Substitutions in a minibinder against a bacterial DUF3224 domain-containing protein

Target, a bacterial DUF3224 domain-containing protein: MHASGTFDVKLAPQPPAPGTEPAGLGRLSIDKRFHGDLEATSLGEMLSAGTEVPGSAGYVAIERVTGTLHGREGSFVLMHYGLMERGTPGLRVSVVPDSGTGALEGIRGELTILIEQGRHEYGFEYELP

Starting minibinder: MKEKFFKIALEEAKARGYKPMIGIPPIVYWLQGLDLETEEEIKEYIEEEIEEYEEAMEKAKKQ

Structure prediction before any mutation:
Amino acid sequence: MHASGTFDVKLAPQPPAPGTEPAGLGRLSIDKRFHGDLEATSLGEMLSAGTEVPGSAGYVAIERVTGTLHGREGSFVLMHYGLMERGTPGLRVSVVPDSGTGALEGIRGELTILIEQGRHEYGFEYELP
Amino acid sequence: MKEKFFKIALEEAKARGYKPMIGIPPIVYWLQGLDLETEEEIKEYIEEEIEEYEEAMEKAKKQ
């Protein structure tokens, strides 16, 4: 099954875990609103790292999405693995196994993100039992 | 496409005493969908993000 739409995102800086400050990593909260085939909100956390090379960085994130997917109400968790190499992004965003609740129990899937001219678009390839 | 942005952002953050965009790496800027066109806009954005970061750190110290 394929779902698509747009989203709004706020990434807000947070203090890192106590004692980890010397590592020089970033921690951010995630707050998203999804529109389109997925009508939902999400809350989550991101850990990030920059480098001395412009455009080279990485992040991991995890977020719980709560709302309605093609008329099915429930929640699920997305896990992000993201790298950028000198300005070229590469992401993998996957449903955490067995994280689905309600009408979304048993959901599996992969989410893609496209960002162009300030627009955030998603594609979501998913399966239900 | 945004190579100039990443270079300017890194240089500005370093000029303000931040090592490689702590908390504000290039992939985070991309994920927020920023469409900043001029060097001045980029520098202003970095200044605002650093202020927000510093406010968050100060707030955490008082908890």

All structures and effects described here were computed from models of the complex, and none was measured.

1. With Lys7Tyr/Trp30Met/Gly33Thr in place, predicted binding was weaker than for the starting design, which remained the incumbent. The candidate could not be placed reliably on the target. Originally, binder Lys7 touched target Pro54, Gly33 made a backbone hydrogen bond to target His120, and Trp30 lay against target Met84, Pro89, Leu91 and Ile115. Methionine may have covered that nonpolar patch less well.

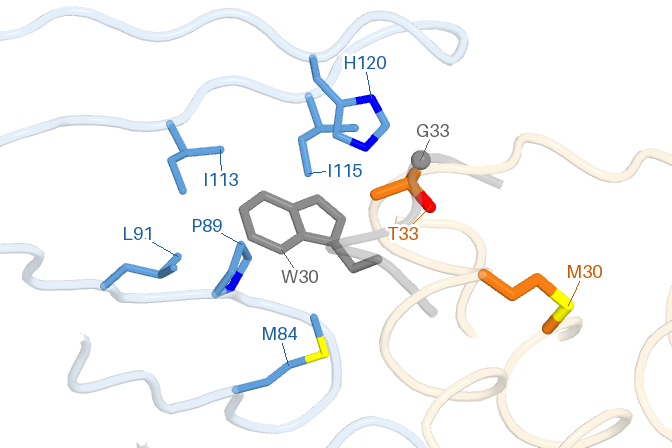
Trp30Met and Gly33Thr, laid onto the earlier pose near target Met84, Pro89, Leu91 and His120, with old side chains gray, new ones orange and target residues blue. Dashes in these pictures mark polar contacts in a single prediction; the text follows the consensus of the predictions, so the two can differ.

2. With Leu31Val/Asp35Glu/Glu49Met/Ala60Tyr, predicted binding improved, and this candidate became the incumbent. In the binder's second helix, Val31 kept its contact with target Tyr59 and backbone hydrogen bond to His120, and added target Leu11. The longer Glu35 rested against target Gln117, which aspartate had only grazed. Tyr60 stayed on target Pro15, while Met49 made no lasting contact. The pose also shifted, so the gain could not be assigned to one substitution.

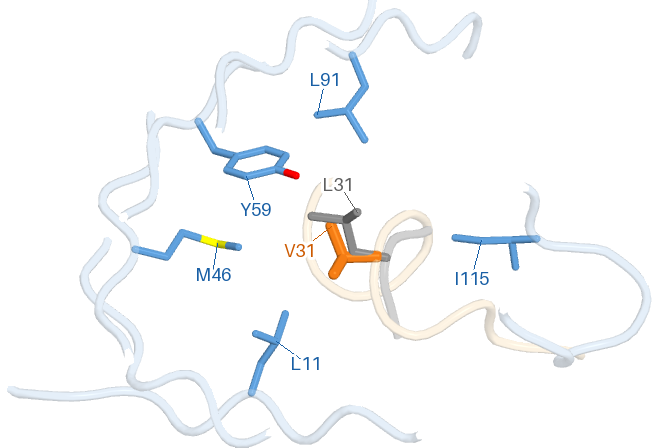
Leu31Val beside target Leu11, Met46, Tyr59, Leu91 and Ile115.

3. Leu10Asn/Ala56Val improved predicted binding further and was carried forward. In the first helix, Leu10 had leaned on target Glu52 and Pro54; asparagine instead hydrogen-bonded to the backbone of target Thr51. In the third helix, Val56 settled against target Pro13, Gln14 and Pro15, which alanine scarcely reached. Either a polar partner for the backbone or fuller packing on the prolines could have helped.

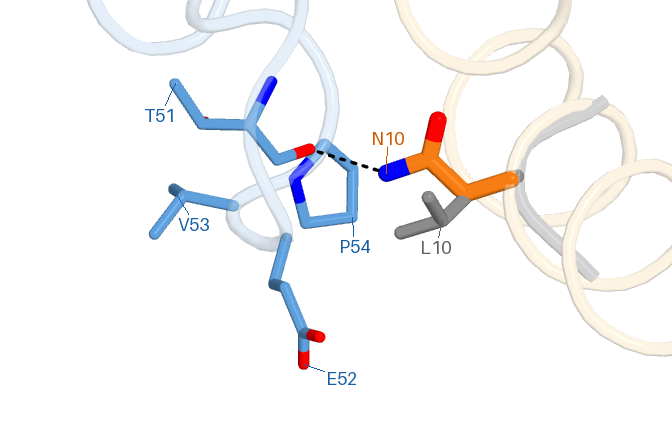
Leu10Asn beside target Thr51, Glu52, Val53 and Pro54.

4. Val31Tyr/Gly33His/Val56Ile/Tyr60Asp amounted to a large loss in predicted binding. The pose shifted, and Tyr31 traded target Leu11, Tyr59 and His120 for Ile115, suggesting that the ring was too bulky for the valine site. Asp60 kept target Pro15 but lost tyrosine's contact with Pro16 and hydrogen bond to Glu21, a fellow acid that might repel it. His33 gained a hydrogen bond to the backbone of target Gly118, and Ile56 preserved valine's contacts.

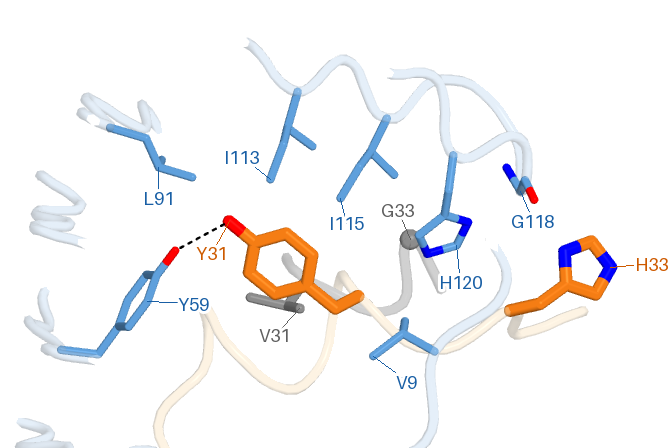
Val31Tyr and Gly33His near target Tyr59, Ile115, Gly118 and His120.

5. In terms of predicted binding, Gln32Leu/Glu52Ala was a long step backward, and no dependable pose emerged. In the incumbent, Gln32 touched target Leu11 and hydrogen-bonded to its backbone, while binder Glu52 rested on target Pro13. Both substitutions removed polar groups, but this pair alone could not show which mattered.

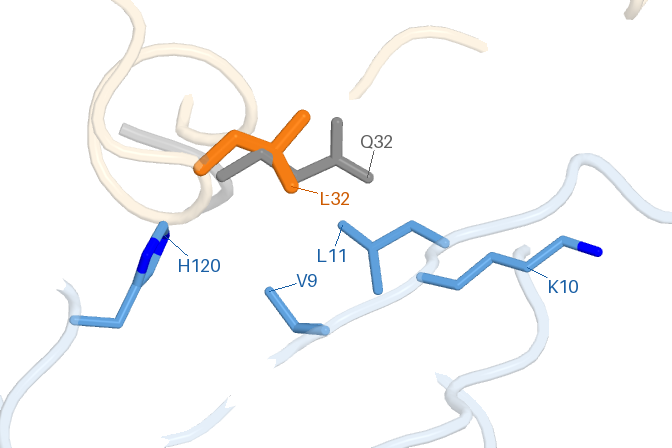
Gln32Leu beside target Val9, Lys10, Leu11 and His120.

6. With Phe6Trp/Gly23Pro/Ile24Arg/Val56Ala in place, predicted binding was far weaker, again without a reliable pose. Phe6 had lain against target Pro54, Gly55, Met84 and Gly87, Gly23 close to target Ser48, and Ile24 on target Gly26 and Leu28. Larger side chains may have crowded these sites, with arginine bringing charge to a nonpolar one. Alanine also removed the bulk that Val56 had set against target Pro13 to Pro15.

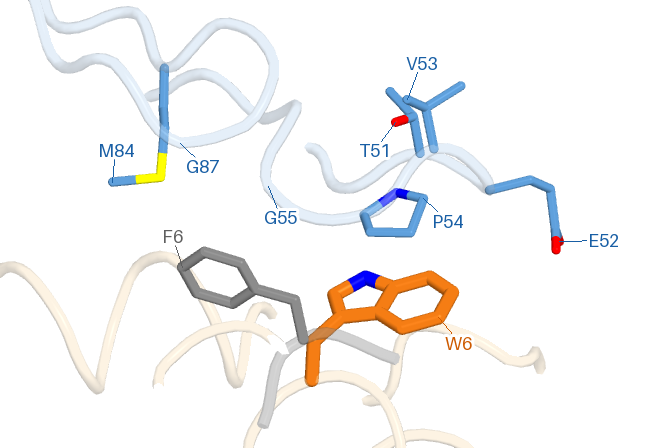
Phe6Trp near target Pro54, Gly55, Met84 and Gly87.

7. With Pro26Ala/Gln32Leu/Glu58Lys, predicted binding improved, giving a new incumbent. Leu32 gave up glutamine's hydrogen bond but packed against both Val9 and Leu11 of the target, a plausible match of aliphatic surfaces. Position 26 remained marginal to the interface and position 58 outside it. Leucine was thus acceptable here, which turned suspicion for the fifth candidate toward Glu52Ala.

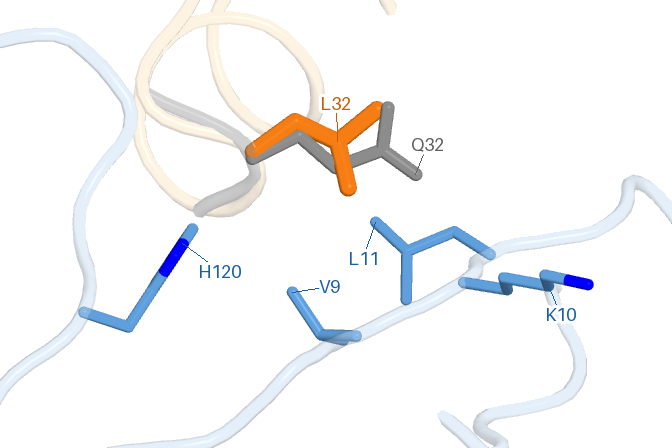
Gln32Leu with target Val9, Lys10, Leu11 and His120.

8. Lys19Arg/Val28Ser/Lys62Asn raised predicted binding and was retained. Lys19 had only brushed target Gly24, whereas arginine packed against it and hydrogen-bonded to the backbone of target Pro22, as suits a long side chain ending in several donors. Ser28, like valine, hardly touched target Leu11 and Leu28, and position 62 made no lasting contact. Arginine was the likeliest contributor, although it was not tested alone.

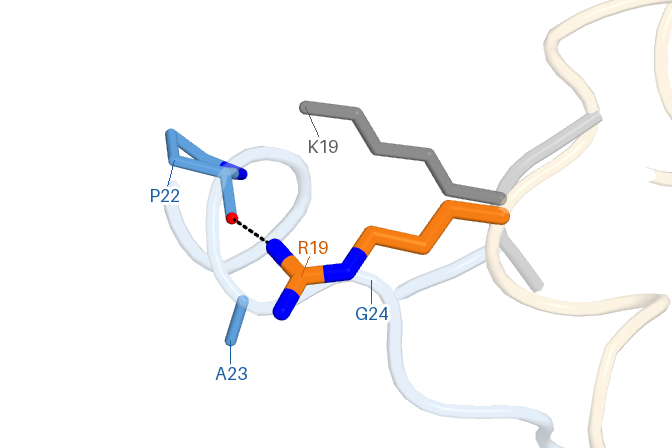
Lys19Arg beside target Pro22, Ala23 and Gly24.

9. Glu35Asp/Lys43Glu/Glu52Ala represented a large loss in predicted binding. In the binder's loop, Glu35 had packed against target Gln117 and hydrogen-bonded to its backbone; aspartate, one carbon shorter, kept only a glancing contact. Ala52 largely withdrew from target Pro13, and position 43 remained away from the interface.

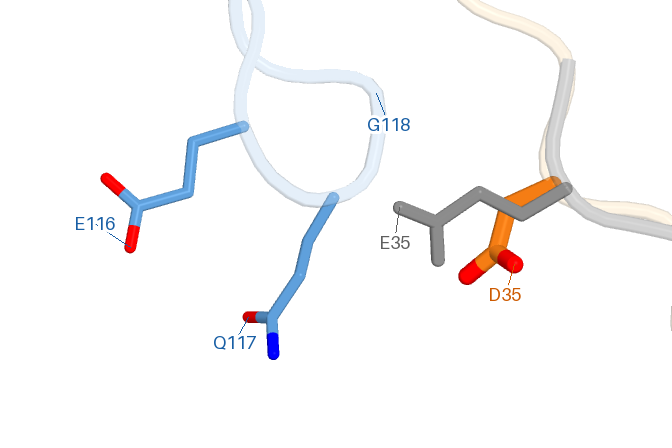
Glu35Asp beside target Glu116, Gln117 and Gly118.

10. For predicted binding, Tyr18Glu/Glu51Lys/Glu52Ala was a step backward from the incumbent. Binder positions 18 and 51 had no steady target contact before or after. Ala52 again scarcely reached target Pro13, and binder Lys14 lost its packing against the target's own Glu52. The shortened side chain was a plausible cause, though effects on the binder's fold could not be excluded.

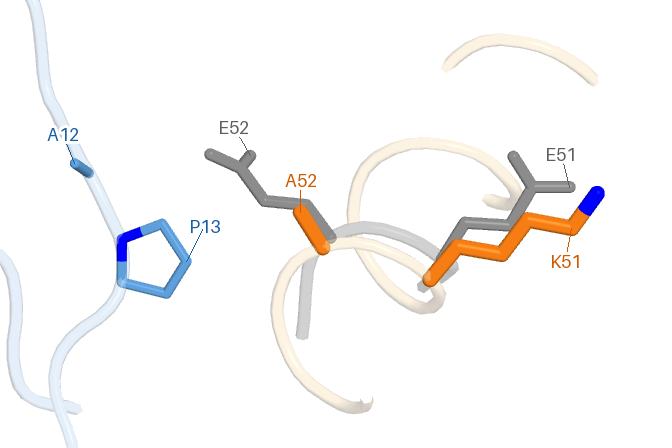
Glu52Ala and Glu51Lys near target Ala12 and Pro13.

11. With Arg19Lys/Trp30Ile/Glu35Lys in place, predicted binding fell far below the incumbent's. Trp30 had spanned target Tyr59, Gly82, Leu83, Met84, Pro89, Gly90 and Leu91, whereas isoleucine reached only Met84, suggesting that the patch needed a broad ring as well as hydrophobicity. Lys19 lost the hydrogen bond to target Pro22, and Lys35 left target Gln117 altogether.

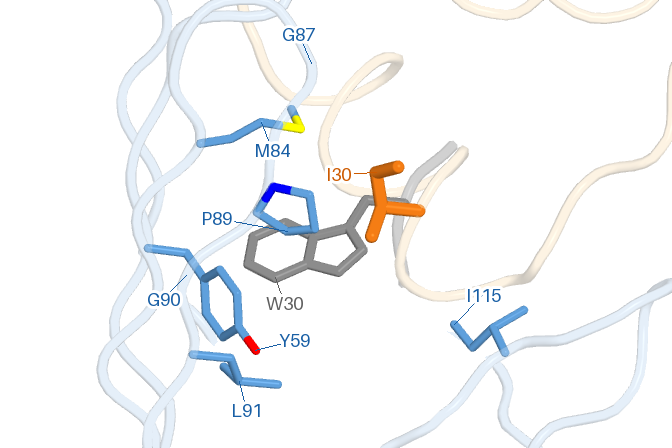
Trp30Ile near target Tyr59, Met84, Pro89, Gly90 and Leu91.

12. With Ser28Pro/Glu35Leu/Tyr60Lys, predicted binding weakened sharply, and the candidate had no trustworthy pose. Proline may have distorted the second helix. Leucine could not reproduce the side-chain hydrogen bond from Glu35 to target Gln117, and lysine, although complementary in charge to target Glu21, lacked the ring that had lain on target Pro15 and Pro16.

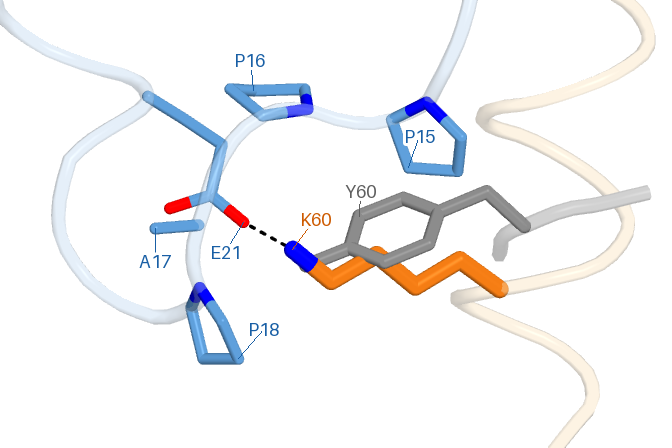
Tyr60Lys near target Pro15, Pro16, Pro18 and Glu21.

13. Asn10Lys/Ile27Pro/Ser28Val greatly reduced predicted binding. Ile27 had covered target Met46, Ala57, Gly58 and Tyr59; proline touched only Ser48 and Ala57. Lys10 exchanged the hydrogen bond to target Thr51 for a backbone hydrogen bond and salt bridge with target Glu52, but binder Lys14 lost its own bridge there, so one ion pair merely replaced another. Val28 stayed peripheral.

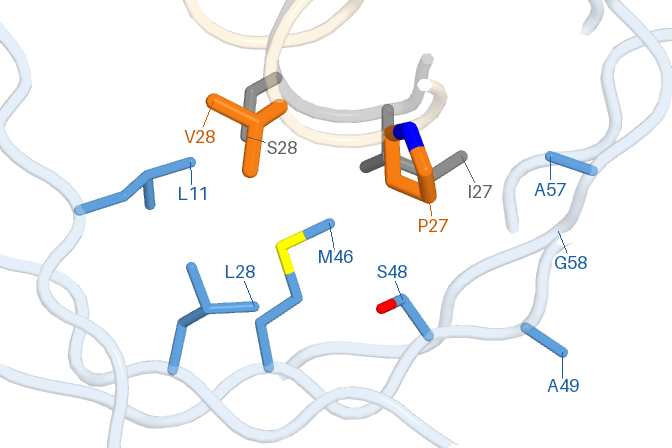
Ile27Pro and Ser28Val near target Leu28, Met46, Ser48, Ala57 and Gly58.

14. Taken together, Ile24Arg/Leu32Met was a heavy loss for predicted binding. Met32 kept leucine's contacts with target Val9 and Leu11. Arg24, however, lost isoleucine's packing on target Gly26 and Leu28, only skimming Leu28 and Pro13, while binder Pro20, Ile22 and Tyr60 each shed a contact. As with the sixth candidate, a long charged side chain appeared ill suited to this site.

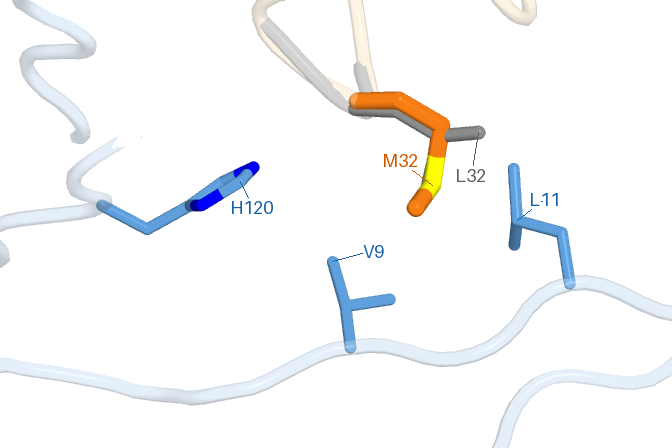
Leu32Met beside target Val9, Leu11 and His120.

15. In predicted binding, Lys2Trp/Ile22Arg/Met57Asn was a major step backward. Trp2 replaced a hydrogen bond to the backbone of target Gly87 with packing on Pro54, Gly55, Arg86 and Gly87. Arg22 moved from target Gly50 and Thr51 to Gly24 and Leu25, making backbone hydrogen bonds with Gly26 and Ser48. These additions evidently did not offset the losses: Asn57 loosened from target Pro16, and binder Lys14 lost its salt bridge to target Glu52.

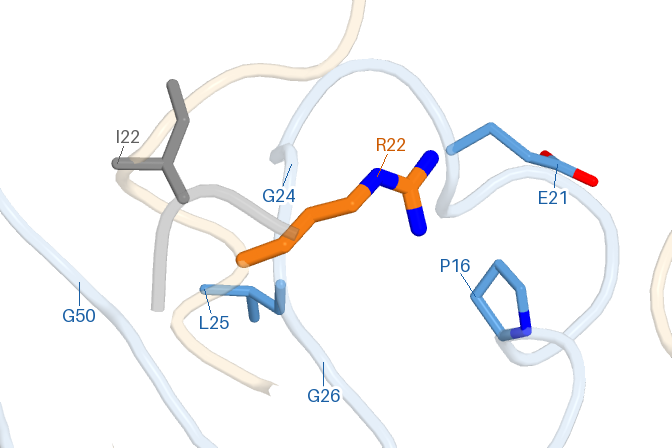
Ile22Arg, with the old binder laid onto the new pose, near target Gly24, Leu25, Gly26 and Gly50.

16. With Glu35Asp/Tyr45Phe in place, predicted binding was much weaker than the incumbent's. Asp35 lost target Gln117, and binder Arg19 lost its hydrogen bond to target Pro22. Since position 45 had no steady target contact in either form, the result suggested, like the ninth candidate, that reach mattered at position 35 even with charge conserved.

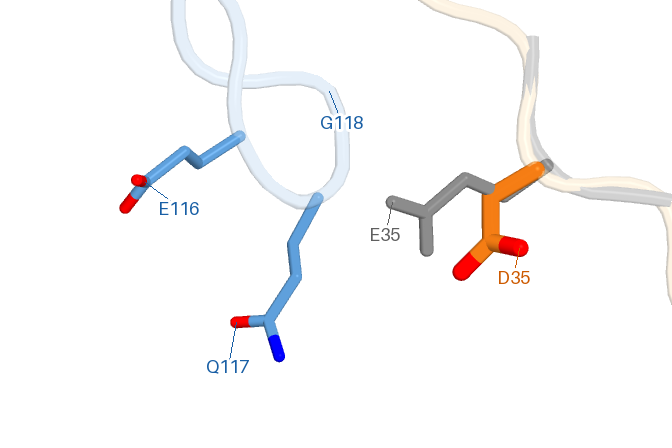
Glu35Asp with target Glu116, Gln117 and Gly118.

17. With Trp30Met/Val31Ile/Leu32Thr/Tyr60Arg, predicted binding dropped steeply. Met30 retained only part of tryptophan's footprint, losing target Gly82, Gly90 and Leu91. Ile31 kept target Tyr59 and gained Met46 but lost Leu11 and His120, while Thr32 exchanged target Leu11 for His120. Arg60 formed a salt bridge with target Glu21 and a hydrogen bond to the Pro16 backbone, which apparently could not compensate for the changes in the second helix.

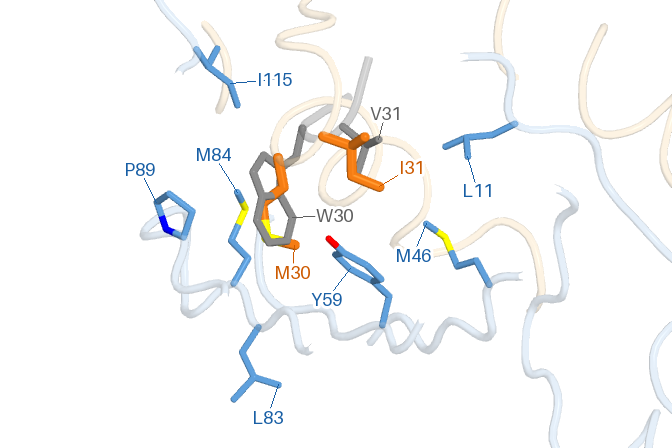
Trp30Met and Val31Ile near target Leu11, Met46, Tyr59, Met84 and Pro89.

18. Pro20Ser/Glu52Trp lowered predicted binding substantially. Ser20 kept target Gly24 but lost Leu25, and the neighboring Arg19 lost its hydrogen bond to target Pro22, perhaps because proline had held this segment in shape. Binder Trp52 added target Ala12 to its contact with Pro13, while Tyr60 slipped off target Pro16.

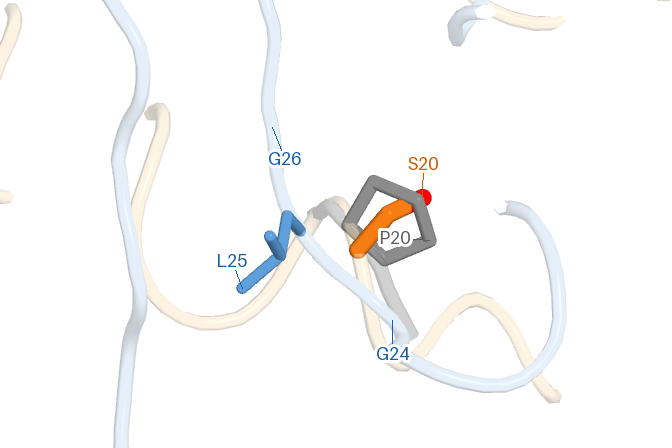
Pro20Ser beside target Gly24, Leu25 and Gly26.

19. Lys2Ala/Arg19Lys/Glu52Ala proved a large loss for predicted binding. Ala2 and Lys19 both fell out of steady contact, forfeiting hydrogen bonds to the backbones of target Gly87 and Pro22, respectively. Binder Ala52 still packed on target Pro13 this time, so that contact alone could not explain why candidates carrying it consistently fared poorly.

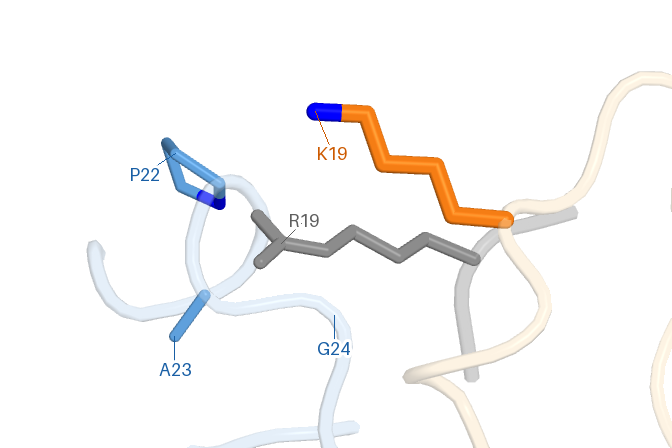
Arg19Lys beside target Pro22, Ala23 and Gly24.

The best design overall was the eighth candidate, which combined its own substitutions with those of the second, third and seventh. It had a confidently modelled interface and far stronger predicted binding than the starting design.

Final minibinder: MKEKFFKIANEEAKARGYRPMIGIPAISYWVLGLELETEEEIKEYIEEMIEEYEEVMKKYKNQ

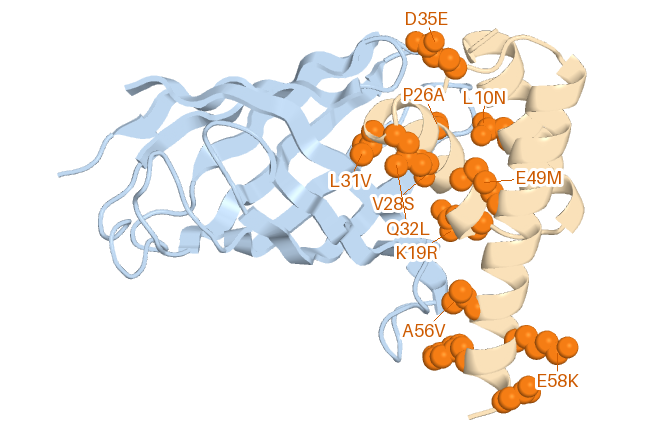
The final complex, with the target pale blue, the binder pale orange and side chains that differ from the start shown as orange spheres.

Although no substitution was tested alone, the predictions favored a nonpolar center on the binder's second helix. This comprised a broad tryptophan at 30 over target Tyr59, Met84, Pro89 and Leu91, isoleucines at 24 and 27 against target Leu28 and Met46 respectively, a compact valine at 31, and leucine at 32 against target Val9 and Leu11. Around it, Phe6 covered target Pro54, Pro20 and Ile22 met target Leu25 and Gly50, and Val56, Met57 and Tyr60 lined the target's proline-rich stretch from Pro13 to Pro16.

At the edges, the predictions favored polar side chains able to reach the target backbone: Lys2 to Gly87, Asn10 to Thr51, Arg19 to Pro22 and Glu35 to Gln117. They also favored keeping binder Lys14 paired with target Glu52 and, for less evident reasons, glutamate at binder position 52. They weighed against smaller side chains at 30, a bulky ring at 31, arginine at 24, aspartate at 35, new prolines in the second helix, and new salt bridges accompanied by a loss of existing packing.